# Designing a minibinder against a PemK/MazF family toxin

A phenylalanine on one of the target's helices offers a binder a broad aromatic surface, in a site that also holds aliphatic side chains and charged loops. The target is a PemK/MazF family toxin from a type II toxin-antitoxin system.

Target sequence: MTSLSAGDVVWADFDPIRGSEQGGVRPAIVLTALEFHQVSAKAVVCPVTRNPGLWPTKIRLPETMKTQGFVLADQIRTLHRSERGFRFIEHAPDEVLADVRAIVGSILGISG

Starting minibinder, 64 residues in three helices: GESIAERAFRNLLETQKDLQEDLNEIISKNPGDKELIERAKSAFLAFAEEFSEEAKRYLEKRLS

Predicted structure:
Amino acid sequence: MTSLSAGDVVWADFDPIRGSEQGGVRPAIVLTALEFHQVSAKAVVCPVTRNPGLWPTKIRLPETMKTQGFVLADQIRTLHRSERGFRFIEHAPDEVLADVRAIVGSILGISG
Amino acid sequence: GESIAERAFRNLLETQKDLQEDLNEIISKNPGDKELIERAKSAFLAFAEEFSEEAKRYLEKRLS
């Protein structure tokens, strides 16, 4: 049984990567809800980086969080929680999750 | 090369495909467990709806 919920920030292993995406063990924000995690071993996440470079879809994490850096909404992935070594860090403010969902949804709407 | 927009779209499509395969696997591994199948379908639909509602609010905010 897992207690992870949407908006939680976890350590996760992103290797192997797809193309120019972020790799390695790094923080990630969880987009899937607790109910999803009770039926699936997976989670949908977006990675966090301290060095965003020229990523235009980055969302800066507020300074009040333990996790520092930028959420890369365009690098959304589905990861197996146990195989990727998920380890809880903190729960992000609701506004962070809402911003990530809005950017992801905007990409969907443009593609449309 | 692949643009940022193209990469984002590909990642979203791959996420949708992964989620559909995950749901299909849950159903195939738990035949006859109607409660689990219903819970799984509900959880996957609720997740998909979060993005639809957020996209709508985002566009409305930008256009107002």
């Amino acid at each position: 049984m897992t207690s992870l919920s949407a908006g939680d920030v976890v350590w996760a292993d992103f290797d192997p990567i797809r193309g120019s995406e972020q790799g390695g063990v790094r923080p990630a924000i969880v987009l899937t809800a607790l109910e999803f995690h009770q039926v699936s071993a997976k989670a949908v996440v977006c990675p966090v980086t301290r060095n965003p470079g020229l990523w235009p879809t980055k969302i800066r994490l507020p300074e009040t969080m333990k996790t520092q850096g930028f959420v890369l909404a365009d690098q959304i992935r589905t990861l197996h929680r146990s195989e990727r070594g998920f380890r809880f860090i903190e729960h992000a403010p609701d506004e962070v999750l809402a911003d990530v969902r809005a950017i992801v949804g905007s990409i969907l709407g443009i593609s449309g | 090369g692949e643009s940022i927009a193209e990469r984002a779209f590909r990642n979203l499509l791959e996420t949708q495909k992964d989620l559909q395969e995950d749901l299909n696997e849950i159903i195939s591994k738990n035949p006859g467990d109607k409660e689990l199948i219903e819970r799984a379908k509900s959880a996957f639909l609720a997740f998909a709806e979060e993005f639809s509602e957020e996209a709508k609010r985002y566009l409305e905010k930008r256009l107002s």

Every structure and binding verdict here comes from computation rather than experiment. Each variant is made from the best design so far, the parent, and all changes are to the binder.

1. Does Leu19Phe at least match the parent? No, its predicted binding falls short. In helix 1, the ring meets target Phe36 and Val44 just as leucine does, but binder Thr15 loses target Val44 and binder Leu36 loses target Val39. The extra bulk may unsettle the surrounding fit.

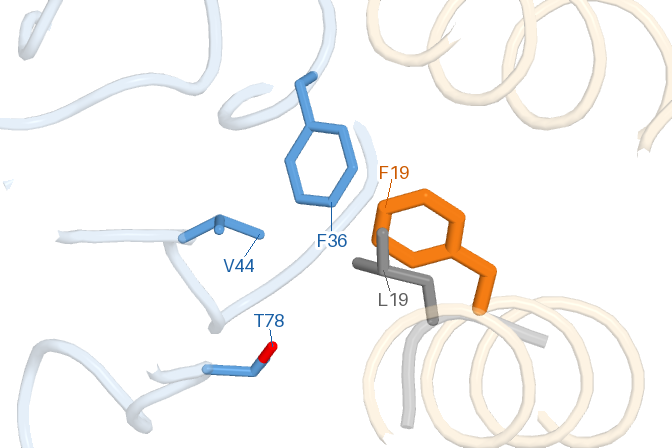
Leu19Phe, with the old side chain gray, the new one orange, and target Phe36, Val44 and Thr78 blue. Only one of the repeated predictions is pictured each time, with dashes for its possible hydrogen bonds; the text goes by what most predictions agree on, which may be fewer bonds.

2. Is Phe44Tyr likely to hurt the interaction? No, predicted binding stays about the same. Either ring on helix 2 rests against target Phe36, and the hydroxyl adds no evident contact. The parent keeps phenylalanine.

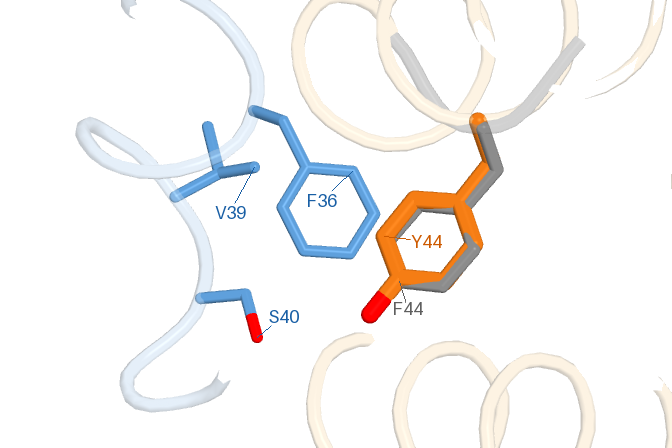
Phe44Tyr beside target Phe36, Val39 and Ser40.

3. Where does Arg7Asn land relative to the parent? On par, by prediction. Helix 1 gives up a salt bridge to target Asp74, and asparagine only grazes that residue and target Ser20. The bridge seems dispensable here, though arginine stays.

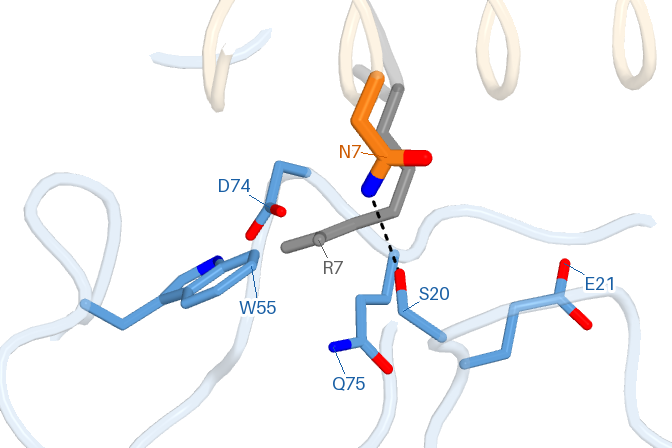
Arg7Asn with target Ser20, Glu21, Trp55, Asp74 and Gln75.

4. Is Ala8Lys + Phe47Asn beneficial, detrimental or neutral? It is predicted to be strongly detrimental. Binder Ala8 sits against target Asp74 and Ile107, while binder Phe47 covers target Leu31, Thr32 and Val44. The variant cannot be placed reliably, perhaps through crowding by lysine, lost hydrophobic packing, or both.

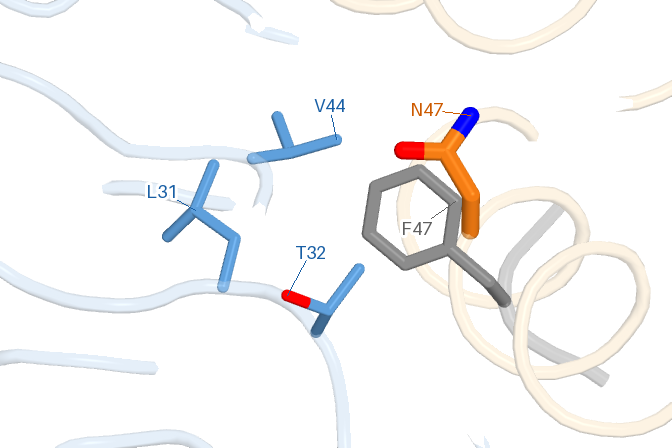
Phe47Asn laid onto the earlier design's pose, near target Leu31, Thr32 and Val44.

5. Does Phe47Val + Tyr58Phe clear the parent's bar? No, it is expected to bind less well. Valine keeps target Thr32 and picks up Phe36 but loses Leu31 and Val44. On helix 3, phenylalanine adds target Ile103 and Ser106 to the existing Ala102 contact. Neither change can be blamed alone.

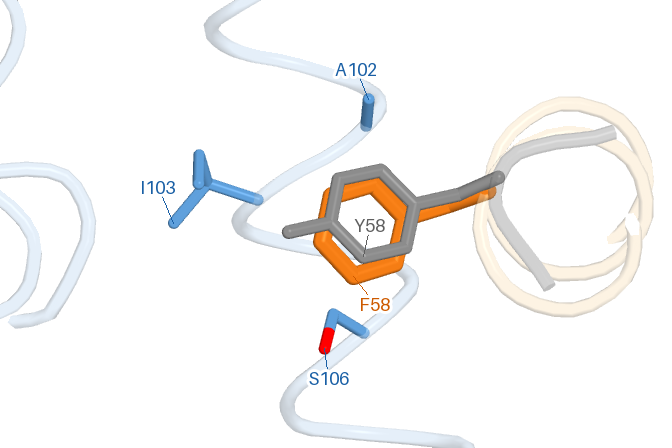
Tyr58Phe with target Ala102, Ile103 and Ser106.

6. Would Arg7Ala + Ala43Phe harm binding? Yes, severely in the prediction, which finds no convincing bound arrangement. The bridge from binder Arg7 to target Asp74 looks expendable in variant 3, so suspicion leans toward the large ring, placed where a small alanine meets target Phe36.

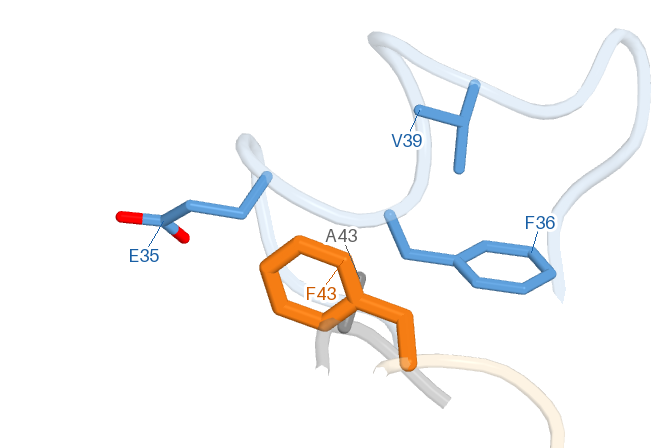
Ala43Phe beside target Glu35, Phe36 and Val39.

7. Where does Ile4Phe + Glu14Arg rank against the parent? Above it in predicted binding, and both changes carry forward. Near the start of helix 1, isoleucine touches only target Pro56, whereas phenylalanine also reaches Thr57, Asp74 and Ile107. The charge reversal swaps a salt bridge with target Arg18 for one with Glu21, despite the like charge of target Arg77 nearby. Either change could supply the gain.

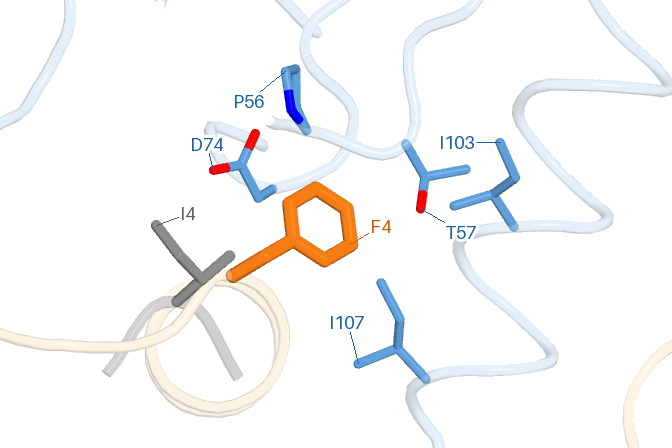
Ile4Phe among target Pro56, Thr57, Asp74, Ile103 and Ile107.

8. Is Thr15Glu helpful, harmful or neutral? Very harmful to predicted binding. Threonine, midway along helix 1, lies against target Val44. Glutamate instead pairs with target Arg18, touches Ile76 and Arg77, and hydrogen-bonds to Thr78. These attractive contacts do not explain the result, though stripping water from a carboxylate may cost more than they repay.

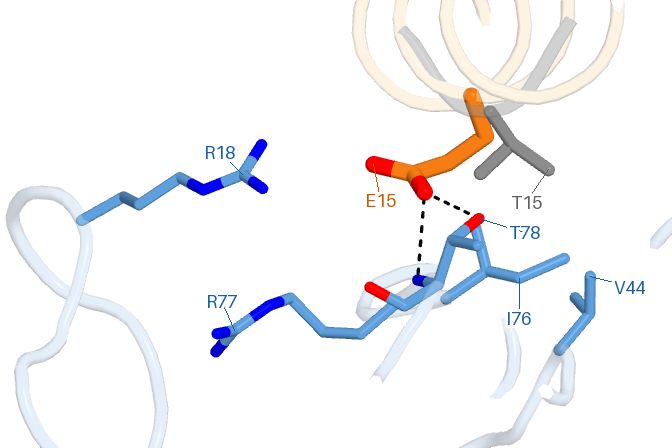
Thr15Glu with target Arg18, Val44, Ile76, Arg77 and Thr78.

9. Is Asp22Trp + Phe47Asn at least as good as the parent? No, it is predicted to fall far short, with no dependable binding geometry. The pair removes an aspartate that hydrogen-bonds to target Ser40 and touches Lys42, along with the ring over target Leu31, Thr32 and Val44. Asparagine also features in variant 4, but again with a second change.

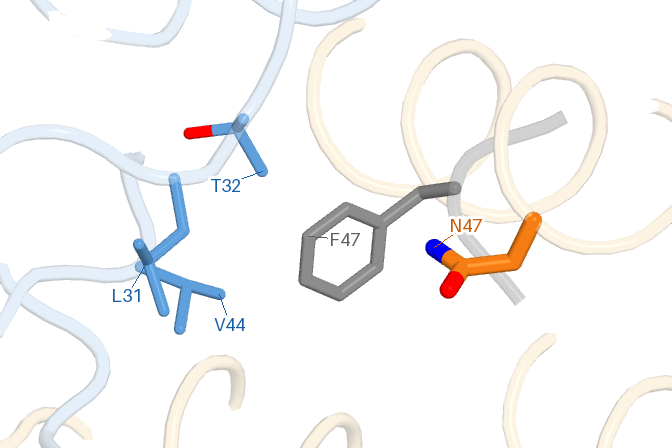
Phe47Asn from this variant, overlaid on the earlier pose with target Leu31, Thr32 and Val44.

10. Is Phe47Thr + Ala55Met likely to weaken the interaction? No, it is predicted to help, and becomes the parent. Threonine contacts target Phe36 in place of the ring's partners. Methionine finds no steady contact where alanine brushes target Gly105. Elsewhere, binder Phe44 gains target Val39 and binder Phe51 gains target Val44 and Ile76, while binder Leu19 and Ala43 lose target Val44 and Phe36, respectively. The benefit may come from helix 2 settling differently.

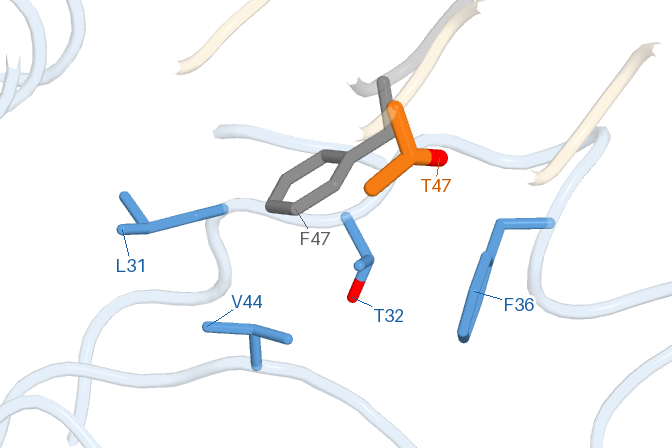
Phe47Thr with target Leu31, Thr32, Phe36 and Val44.

11. Where does Phe51Ile stand against the parent? Above it in computed binding, so it is kept. Isoleucine on helix 2 retains target Leu31 and Val44 but releases Ile76 and Val104. Binder Thr47 gains a hydrogen bond to the backbone of target Ala33, the backbone of binder Glu50 gains one to target Arg101, and binder Leu19 recovers target Val44. Although neighbors lose some packing, the smaller side chain may seat the helix better.

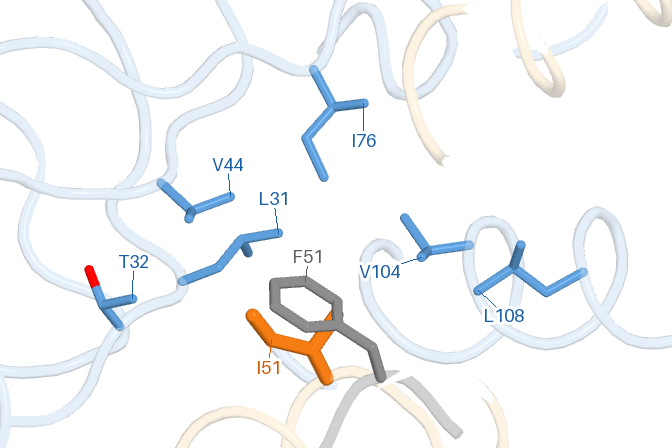
Phe51Ile among target Leu31, Val44, Ile76 and Val104.

12. Is Leu12Asp + Phe44Tyr a gain, a loss or neither? A large predicted loss, with no trustworthy placement. Binder Leu12 fills a hydrophobic patch of target Ile76, Val104, Ile107 and Leu108, a poor home for a charge. Tyrosine is tolerated in variant 2, making aspartate the likelier cause, although binder Phe44 now touches target Val39 and Ser40 as well as Phe36.

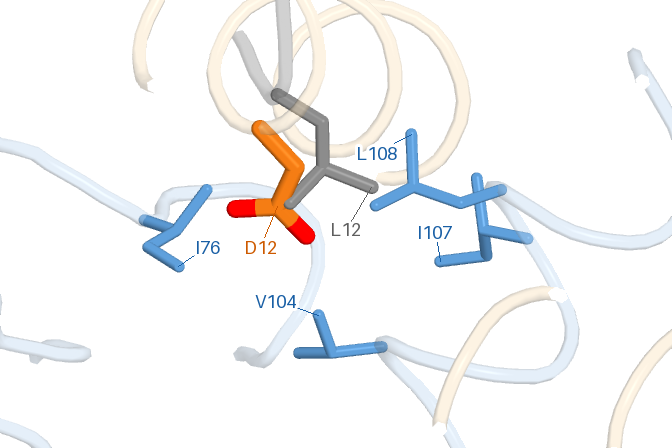
Leu12Asp laid onto the earlier pose, with target Ile76, Val104, Ile107 and Leu108.

13. Does Arg39Gln + Glu54Gln measure up to the parent? No, predicted binding is far worse. Binder position 39 still touches target Val39, but position 54 loses target Leu108. Farther away, binder Phe4 loses target Thr57 and Ile107, and binder Leu12 loses target Val104, suggesting a shift that extends to helix 1.

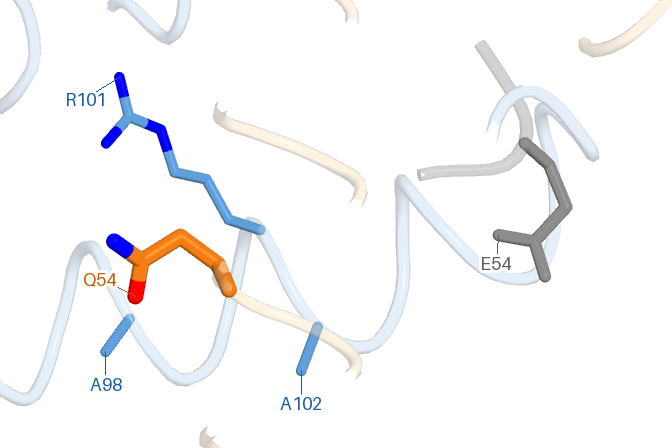
Glu54Gln, with the old binder laid onto the new pose, near target Ala98, Arg101 and Ala102.

14. Is Leu12Glu likely to hurt? Yes, greatly: the prediction yields no reliable complex. This single change isolates the leucine that contacts target Ile76, Val104, Ile107 and Leu108. Their nonpolar side chains presumably cannot compensate a carboxylate for leaving water.

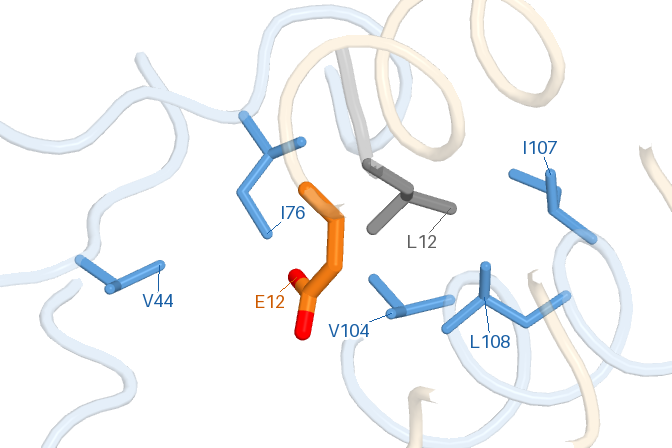
Leu12Glu overlaid on the earlier pose, beside target Ile76, Val104, Ile107 and Leu108.

15. Where does Leu12Lys + Phe44Leu land? Far below the parent in predicted binding, with its placement uncertain. A positive charge seems no better suited to the leucine's hydrophobic patch, though removing the ring from target Phe36, Val39 and Ser40 may contribute.

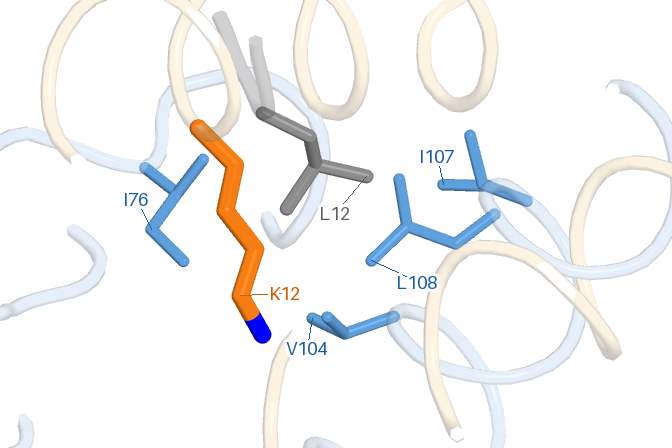
Leu12Lys laid onto the earlier pose, among target Ile76, Val104, Ile107 and Leu108.

16. Is Phe4Ile + Leu12His beneficial, detrimental or neutral? Detrimental, as modelled. Isoleucine keeps target Asp74 and adds Trp55 but loses Pro56, Thr57 and Ile107. Histidine retains only target Leu108 of leucine's four partners. Thinner packing at either position could account for the decline.

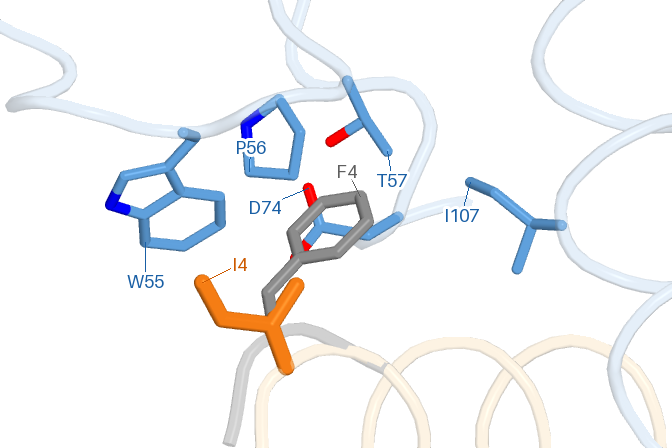
Phe4Ile with target Trp55, Pro56, Thr57, Asp74 and Ile107.

17. Can Asp22Ser + Arg39Trp match the parent? No, it is predicted to be much worse and has no well-defined bound position. Serine may be too short to preserve aspartate's hydrogen bond to target Ser40, or tryptophan may fit poorly where flexible arginine lies against target Val39.

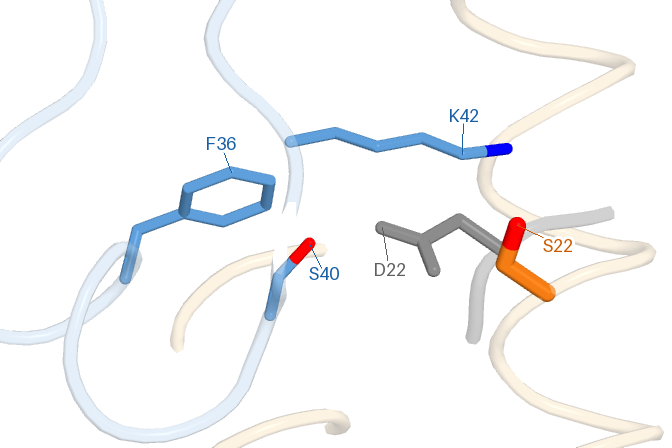
Asp22Ser overlaid on the earlier pose, with target Phe36, Ser40 and Lys42.

18. Would Leu12Tyr + Arg14Tyr damage the interaction? Yes, predicted binding drops sharply. Binder Tyr12 reaches only target Leu108, and binder Tyr14 leans on target Arg18 instead of bridging to Glu21. Binder Phe9 also loses target Ser111. New salt bridges from binder Arg10 and Asp18 to target Glu21 and Arg18, respectively, apparently cannot compensate.

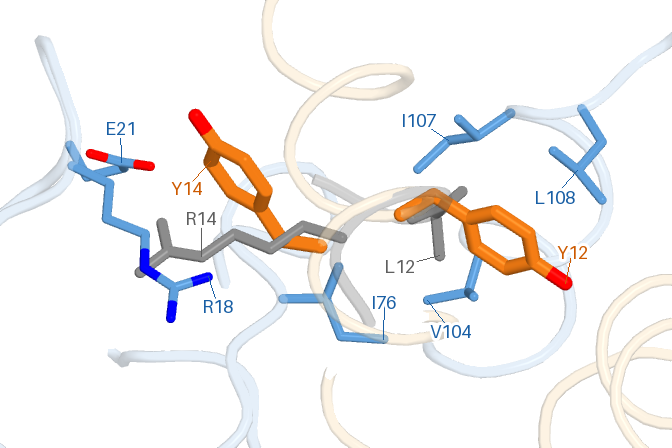
Leu12Tyr + Arg14Tyr with target Arg18, Glu21, Ile76, Val104, Ile107 and Leu108.

The best design is variant 11, carrying Ile4Phe + Glu14Arg + Phe47Thr + Phe51Ile + Ala55Met. Its interface is confidently modelled, with binder Met55 now against target Leu108, and its predicted binding is far better than the starting design's.

Final sequence: GESFAERAFRNLLRTQKDLQEDLNEIISKNPGDKELIERAKSAFLATAEEISEEMKRYLEKRLS

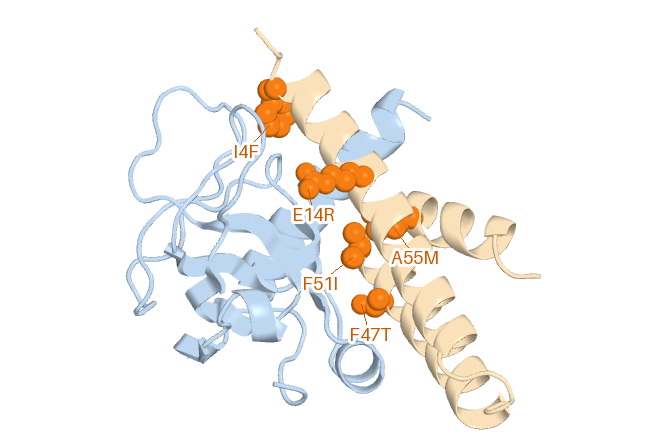
The final complex, with the target pale blue, the binder pale orange and side chains that differ from the start as orange spheres.

The predictions favor a hydrophobic center with polar contacts around it. On binder helix 1, that means leucine at 12 against target Ile76, Val104, Ile107 and Leu108, with threonine at 15 and leucine at 19 over target Val44. Phenylalanine at 4, near target Pro56, and arginine at 14, facing target Glu21, are favored as a pair. On helix 2, they favor an aromatic ring at 44 against target Phe36, isoleucine over phenylalanine at 51, and threonine at 47 when accompanied by methionine at 55 on helix 3.

The clearest things to avoid are a charge at binder position 12, glutamate at 15 and phenylalanine at 19. Bulky residues at 8, 22, 39 or 43, rings at 12, asparagine or valine at 47, and glutamines at 39 and 54 also deserve caution, though that evidence comes only from paired changes.